# Designing a minibinder for ribosome-binding factor A

The starting design is an 86-residue helical minibinder that sits across a helix, neighboring strands and the C-terminal tail of its target, ribosome-binding factor A from Alphaproteobacteria. All structures and binding outcomes here are computed predictions, not laboratory measurements.

Target sequence: MKNTFINLSQRQLRVGEMVRQIISSCFQKDILNEPLFLNNPITVSKVKMSRDLKIANIFIMPLGGKKINEIIDVLNSNKFVFQKELAINIKTKFTPKIMFFLDDTFIEADKINTLLSKERVKKDL

Starting design: SERFERMFRRLSPAYQEVFRSIARVGKEHGYSEKQGQKAFLRFLSLVKKGKPHAAALHQALSILTGDPRLKMEIFRKTMRRILAAQ

Structure prediction before any mutation:
Amino acid sequence: MKNTFINLSQRQLRVGEMVRQIISSCFQKDILNEPLFLNNPITVSKVKMSRDLKIANIFIMPLGGKKINEIIDVLNSNKFVFQKELAINIKTKFTPKIMFFLDDTFIEADKINTLLSKERVKKDL
Amino acid sequence: SERFERMFRRLSPAYQEVFRSIARVGKEHGYSEKQGQKAFLRFLSLVKKGKPHAAALHQALSILTGDPRLKMEIFRKTMRRILAAQ
Repeated sequence: MKNTFINLSQRQLRVGEMVRQIISSCFQKDILNEPLFLNNPITVSKVKMSRDLKIANIFIMPLGGKKINEIIDVLNSNKFVFQKELAINIKTKFTPKIMFFLDDTFIEADKINTLLSKERVKKDL
Repeated sequence: SERFERMFRRLSPAYQEVFRSIARVGKEHGYSEKQGQKAFLRFLSLVKKGKPHAAALHQALSILTGDPRLKMEIFRKTMRRILAAQ
């Protein structure tokens, strides 16, 4: 009984990490060719898998700090593109369906960018 | 080292606080001050190349760990300390 529950939780974590890696690669390659992302790098902060492994909830943090709502709308309007990449690369029996959400930490990231916006790294450093 | 300290004294108070926050949170997670210096130098390098500051910080923390969950925890705590120092 205990080992069965531990194994299910471990599978959720393993599949979640697989999804995180594949989707993170998609952002690195900019598979949408989306100008919005050029100055708004996106980090996948976590992936939460459903218990049956059929749903992947993908939490993102747009670390550029601009146009946050537009970014989430673009991602969810284009889920199909990410869904195809996931299907090609994931080694599970069924490809999970994905949904994108904002990680609430993006508020702090935006404050950091604003706080440091006037700072410069001098050439002789 | 003396070289790091000379460079550090020339930094703005805001960048000095970024280092202090990296070092403090790093120490809380078992990392040495030398490892914190290395992450901070990577942060400055990334900002110099034009990365937004929060993105540069997140990427620089890969110097400390390759574990994405631990990196995110250190990142969040570091940001909170930087903001709280204001």

Binder helices 4 and 5 cover the target's strand residues T43, S45 and M61, the adjoining L63, and its helix from T105 to L116. Binder helices 1 to 3 meet the target's tail, E119 to L125. Below, residues belong to the binder unless assigned to the target. Each variant is made from the current lead, initially the starting design, and compared with it.

## 1. R69E and M79L

Problem: R69 has no steady partner, while M79, also in helix 5, rests on target E108, A109 and I112. What follows from glutamate at 69 and leucine at 79?

Solution: The calculation sees little difference, and the current lead stays. E69 remains unengaged and L79 keeps methionine's partners, though A54 loses target I112. Leucine seems an adequate nonpolar substitute.

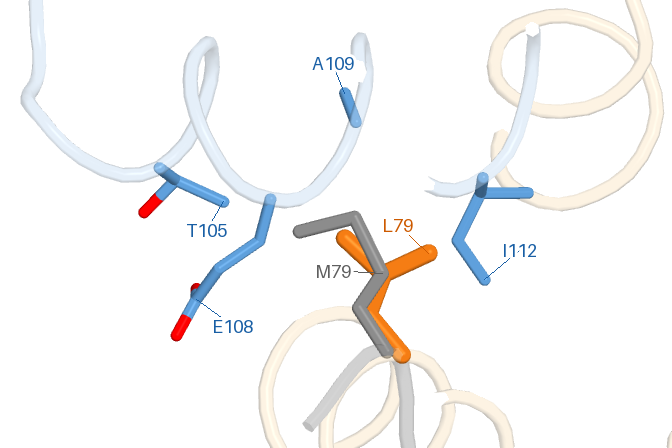
M79L, with the old side chain gray, the new one orange, and target T105, E108, A109 and I112 blue. Each close-up shows one of several predicted models, with close polar atoms joined by dashes; the discussion ignores those that don't recur across predictions.

## 2. V47I and M79H

Problem: V47 in helix 3 touches target V121, and M79 lies against the target helix. How do isoleucine and histidine fare in their places?

Solution: The pair is strongly disfavored by the calculation and dropped. No reliable pose emerges. A polar ring may suit target A109 and I112 poorly, but V47I could also contribute.

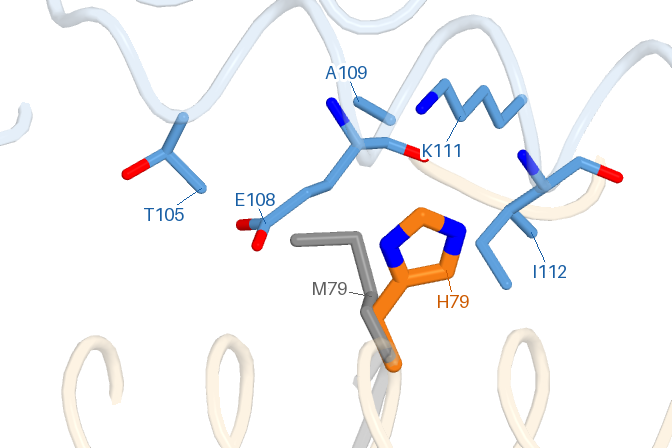
M79H, laid onto the earlier pose, near target E108, A109 and I112.

## 3. L44R

Problem: L44 in helix 3 also contacts target V121. What does arginine do here?

Solution: Predicted stability is about the same, so leucine stays. R44 hydrogen-bonds to the backbone of target D124 and touches target L125, while R10 loses its salt bridge to target D124. The gains and losses may cancel.

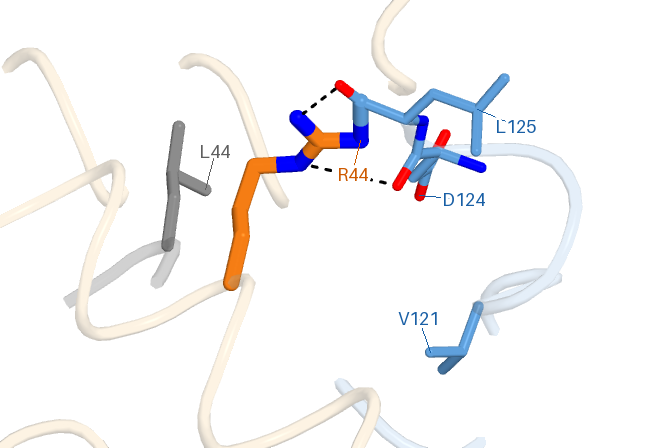
L44R beside target V121, D124 and L125.

## 4. A54L

Problem: A54 in helix 4 touches target A109 and I112, and its backbone hydrogen-bonds to target N113. What happens with the larger leucine?

Solution: The calculation is indifferent, and alanine is retained. L54 reaches target L63, A109, I112 and N113, but the backbone bonds from positions 53 and 54 to target N113 disappear. Extra packing apparently comes at the price of hydrogen bonding.

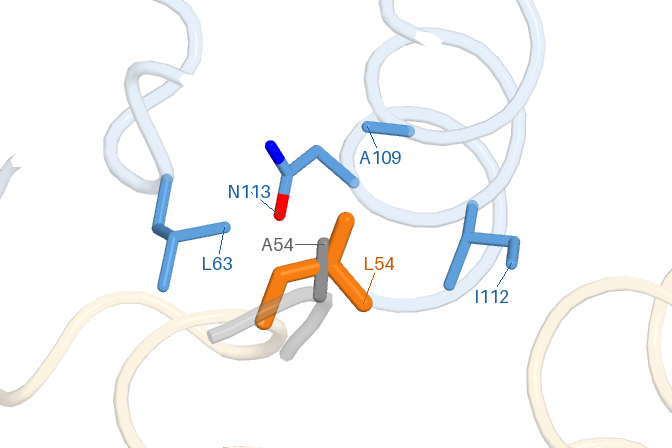
A54L among target L63, A109, I112 and N113.

## 5. H58Y and M79L

Problem: H58 in helix 4 lies on target T43 and L63, and M79 on target E108, A109 and I112. Do tyrosine and leucine change the picture?

Solution: The prediction hardly moves, and neither is kept. Both new side chains retain the old partners, suggesting that a ring for a ring and one nonpolar chain for another preserve the fit.

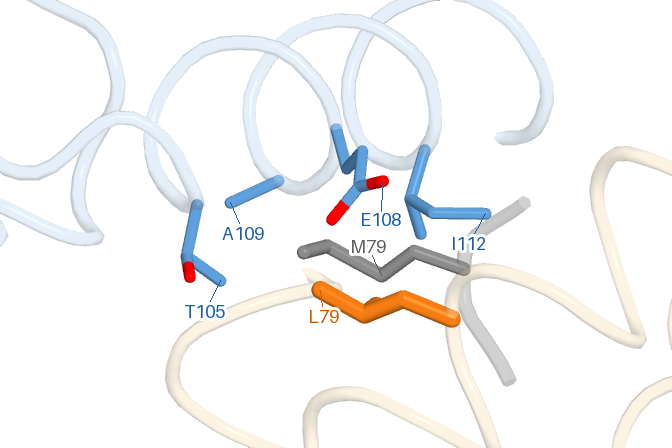
M79L against target E108, A109 and I112.

## 6. F75K

Problem: F75 in helix 5 covers target M61 and L63. How does lysine compare?

Solution: F75K is predicted to destabilize the complex and is discarded. The variant cannot be placed with confidence. The likely cost is putting a charge where an aromatic ring shielded two hydrophobic side chains.

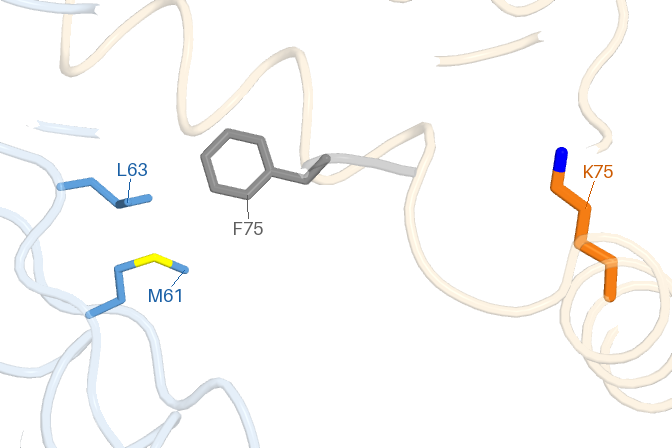
F75K, superimposed on the earlier pose, with target M61 and L63.

## 7. K48D

Problem: K48 in helix 3 touches target V121 and hydrogen-bonds to the backbone of target K123 and L125. What does reversing its charge do?

Solution: The calculation favors K48D, and this variant becomes the current lead. D48 forms a salt bridge with target R120. The tail's contacts rearrange: R9 and R10 gain hydrogen bonds to target K122, while R10 gives up target D124. An acid plausibly complements this lysine- and arginine-rich stretch.

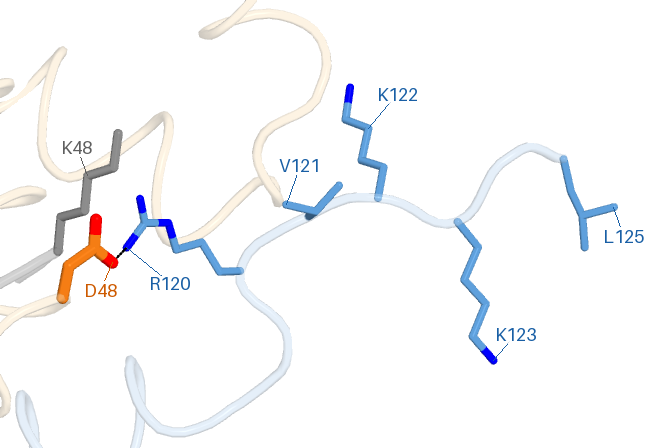
K48D alongside target R120, V121, K122, K123 and L125.

## 8. R76K

Problem: R76 in helix 5 forms a salt bridge with target D103 and leans on target T105. Does exchanging one base for another matter?

Solution: Lysine is predicted to stabilize the complex and joins D48 in the current lead. K76 keeps both contacts, while R80 gains packing against target E108 and F75 loses target M61. These shifts do not clearly explain the gain.

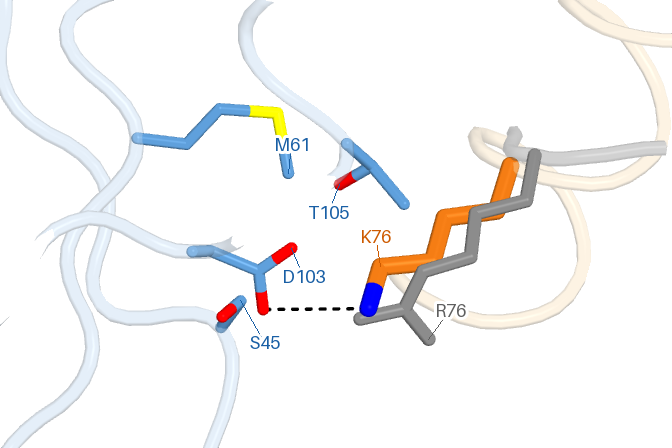
R76K near target S45, M61, D103 and T105.

## 9. A14Y and R80Y

Problem: A14 in helix 2 now touches target L115, and R80 in helix 5 pairs with target E108. What if both become tyrosine?

Solution: A large destabilization is predicted, so the current lead stands. There is no trustworthy pose to inspect. Crowding at 14, loss of the salt bridge at 80, or both could be responsible.

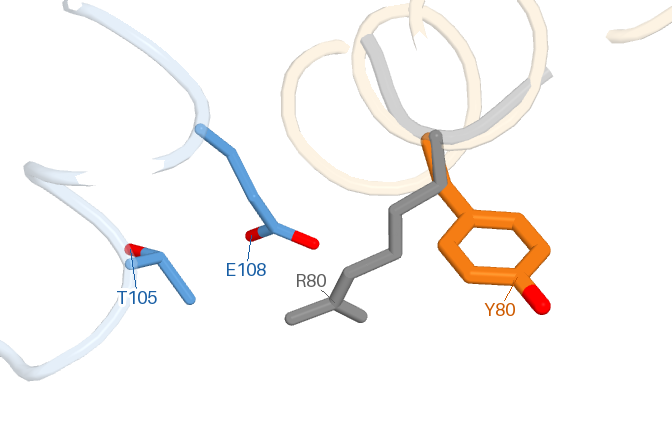
R80Y, laid onto the earlier pose, beside target T105 and E108.

## 10. D48K and R69E

Problem: In the current lead, D48 makes a salt bridge with target R120, and R69 with target E17. What comes of reversing both charges?

Solution: The variant is disfavored by the calculation and set aside. Both bridges vanish, K48 returns to target V121, and R9 and R10 lose their bonds to target K122. Variant 7 suggests that position 48 is responsible, though this pair cannot separate the effects.

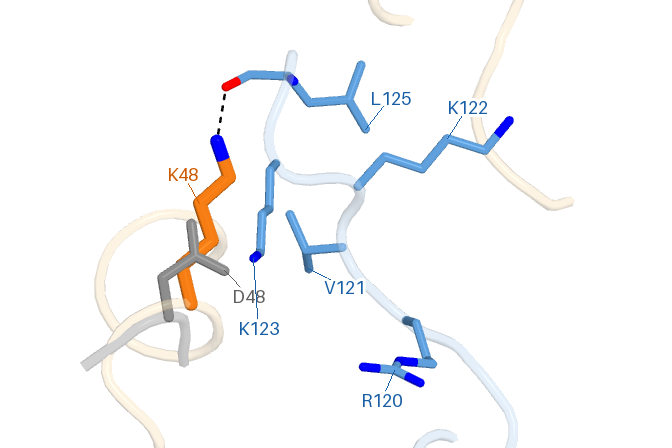
D48K with target R120, V121, K122, K123 and L125.

## 11. M79R

Problem: M79 contacts the target's acidic E108 as well as its nonpolar A109 and I112. How does arginine fare there?

Solution: It is predicted to destabilize the complex greatly, and methionine stays. R79 does bridge to target E108 and hydrogen-bond to target T105, but R80 and K76 lose their packing on those residues. The new polar contacts probably cannot repay the cost of partly burying a charge.

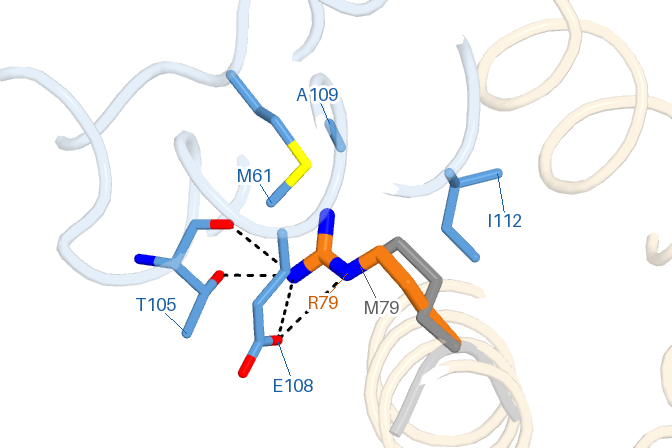
M79R amid target M61, T105, E108, A109 and I112.

## 12. H58Y

Problem: H58 still rests on target T43 and L63. What does tyrosine do on its own?

Solution: The calculation has no real preference, so histidine remains. Y58 touches the same residues, and either ring seems to serve, in agreement with variant 5.

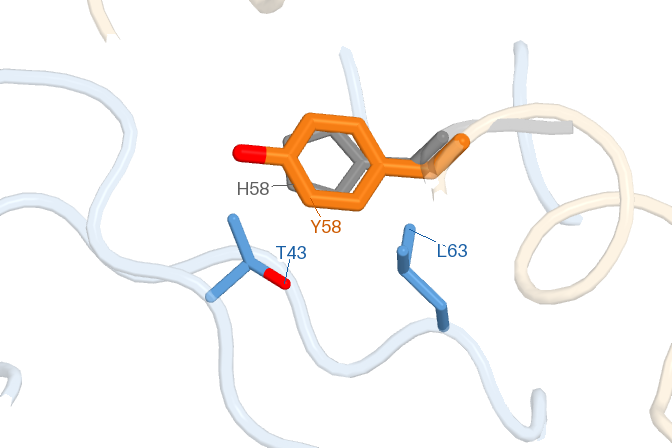
H58Y over target T43 and L63.

## 13. A55E and I82R

Problem: A55 in helix 4 sits against target P41 and L63, and I82 in helix 5 against target I112. What happens when both are charged?

Solution: The calculation heavily disfavors the pair, which is dropped. No dependable pose is found. Each substitution would press a charge against nonpolar surface, so either might account for the result.

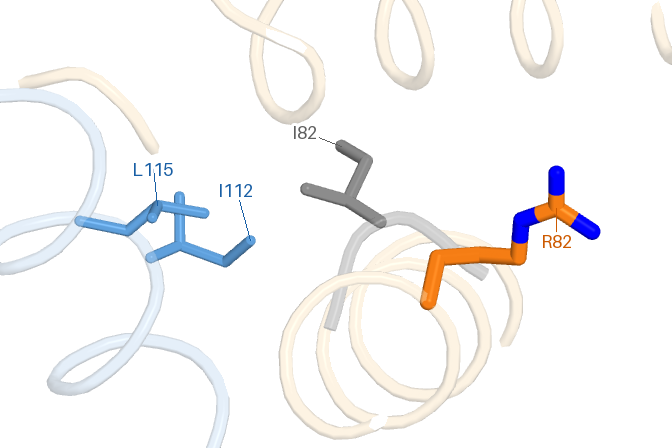
I82R, overlaid on the earlier pose, near target I112 and L115.

## 14. A14F and L44Y

Problem: A14 touches target L115, and L44 now lies along target R120. What is the effect of two aromatic replacements?

Solution: Together they are predicted to be strongly destabilizing, and neither is kept. F14 contacts target L115, L116 and E119, while Y44 moves to target V121, K122 and L125. R9 and R10 lose their bonds to target K122. Bulk at either position may displace the tail from its earlier arrangement.

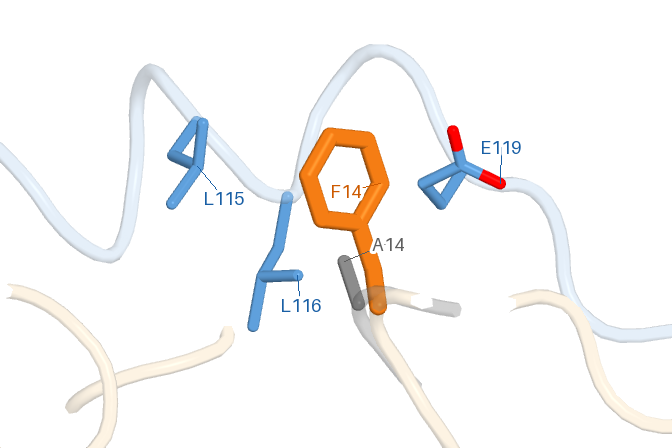
A14F next to target L115, L116 and E119.

## 15. H53D

Problem: H53 in helix 4 touches target L116 and S117, hydrogen-bonds to the former's backbone, and uses its own backbone to bond to target N113. How does aspartate compare?

Solution: H53D is disfavored by the calculation and not adopted. D53 still meets target N113 and L116, but loses target S117 and the bond to the target backbone. A likely reason is that aspartate is shorter and cannot donate a hydrogen bond to a carbonyl.

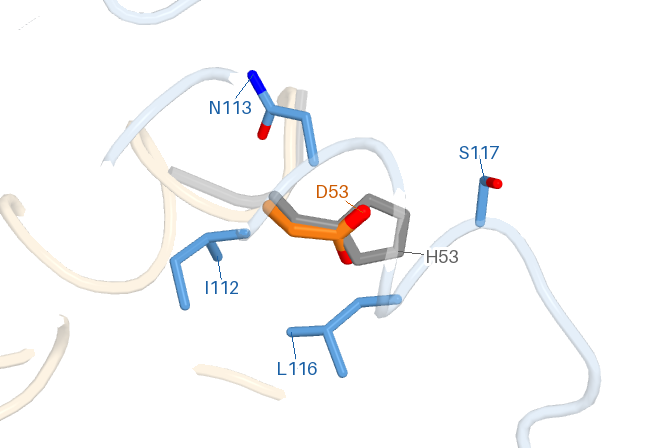
H53D beside target I112, N113, L116 and S117.

## 16. P52D and F75W

Problem: P52, in the loop before helix 4, touches target G64, and F75 touches target L63. What do aspartate and tryptophan bring?

Solution: The pair is predicted to destabilize the complex, leaving the current lead unchanged. D52 only grazes the target. W75 spreads over target M61, L63 and A109, but H58 loses target T43 and P68 loses target R20. The larger ring, the altered loop or both may shift the binder.

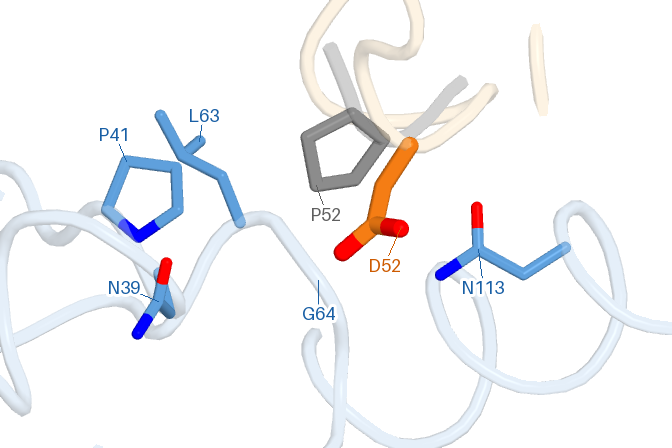
P52D near target P41, L63, G64 and N113.

## 17. P52E

Problem: What happens if P52, resting on target G64, becomes glutamate with nothing else changed?

Solution: The calculation disfavors it, and proline is retained. E52 still touches target G64, while A54 loses target L63 and F75 gains target M61. The contacts explain little; proline's rigidity may matter, or an acid may be unwelcome here.

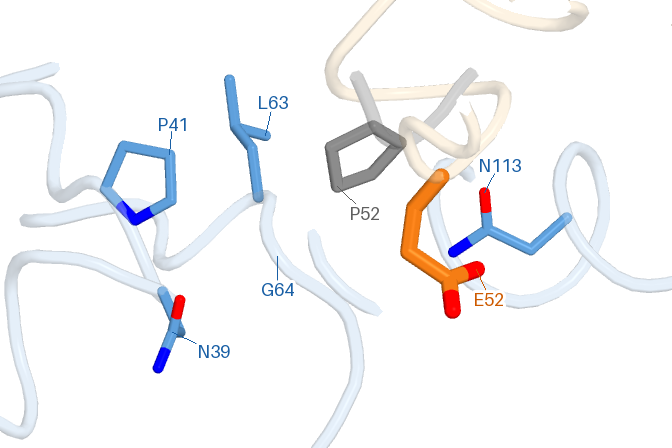
P52E with target P41, L63, G64 and N113.

## 18. V47A and R69E

Problem: V47 now only brushes target R120, while R69 pairs with target E17. What results from shrinking one and reversing the other's charge?

Solution: The variant is favored by the calculation and becomes the current lead. A47 and E69 make only glancing contact, with target R120 and R20 respectively. Elsewhere, L11 gains target R120, F43 gains target L116 and F75 regains target M61. Alanine may let the tail settle closer, or glutamate may suit target R20, but neither substitution can be credited alone.

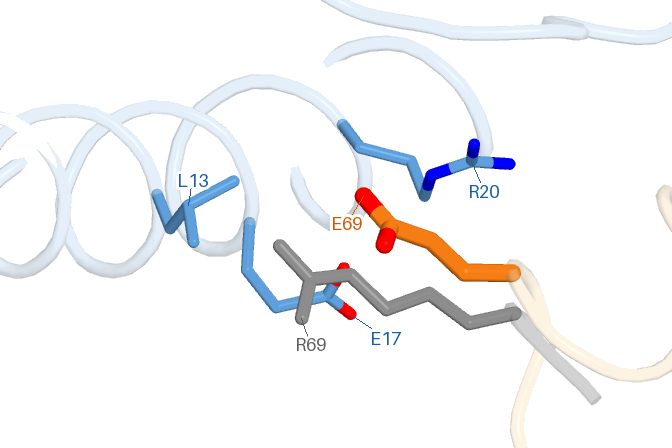
R69E near target L13, E17 and R20.

## The resulting design

The best design overall carries V47A, K48D, R69E and R76K. The calculation strongly favors it over the start and models its interface with confidence.

Final sequence: SERFERMFRRLSPAYQEVFRSIARVGKEHGYSEKQGQKAFLRFLSLADKGKPHAAALHQALSILTGDPELKMEIFKKTMRRILAAQ

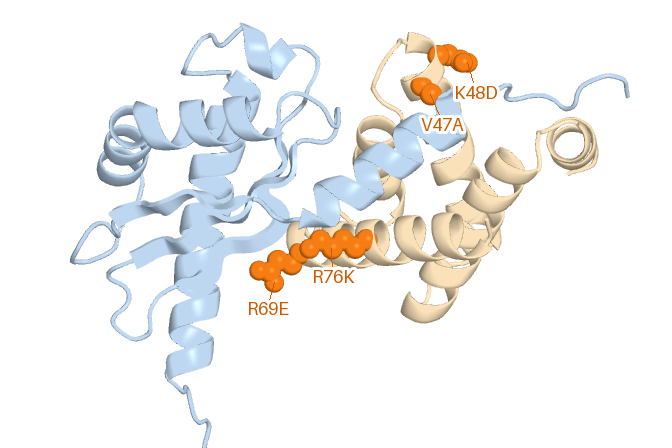
The whole final complex, with the target pale blue, the binder pale orange and the side chains that differ from the start as orange spheres.

## What this target wants from a binder

The predictions favor a nonpolar center, with A54, A55, F75, M79 and I82 covering target P41, M61, L63, A109 and I112. Leucine appears acceptable at 54 or 79, and tyrosine at 58. Nearby, proline at 52 and a hydrogen-bond-donating histidine at 53 are preferred to acids.

Around that center, the predictions favor matched charges: aspartate at 48 for target R120, and lysine over arginine at 76 for target D103. In the favored models, R80 also pairs with target E108, and the backbones of R9 and R10 hold target K122. Alanine at 47 and glutamate at 69 are supported only as a pair.

The calculations argue against positive charge at 75 or 79, even when it brings a new salt bridge. On the weaker evidence of paired substitutions, they also discourage histidine at 79, charges at 55 and 82, and aromatic bulk at 14, 44 and 80. Additional contacts alone do not ensure better predicted binding.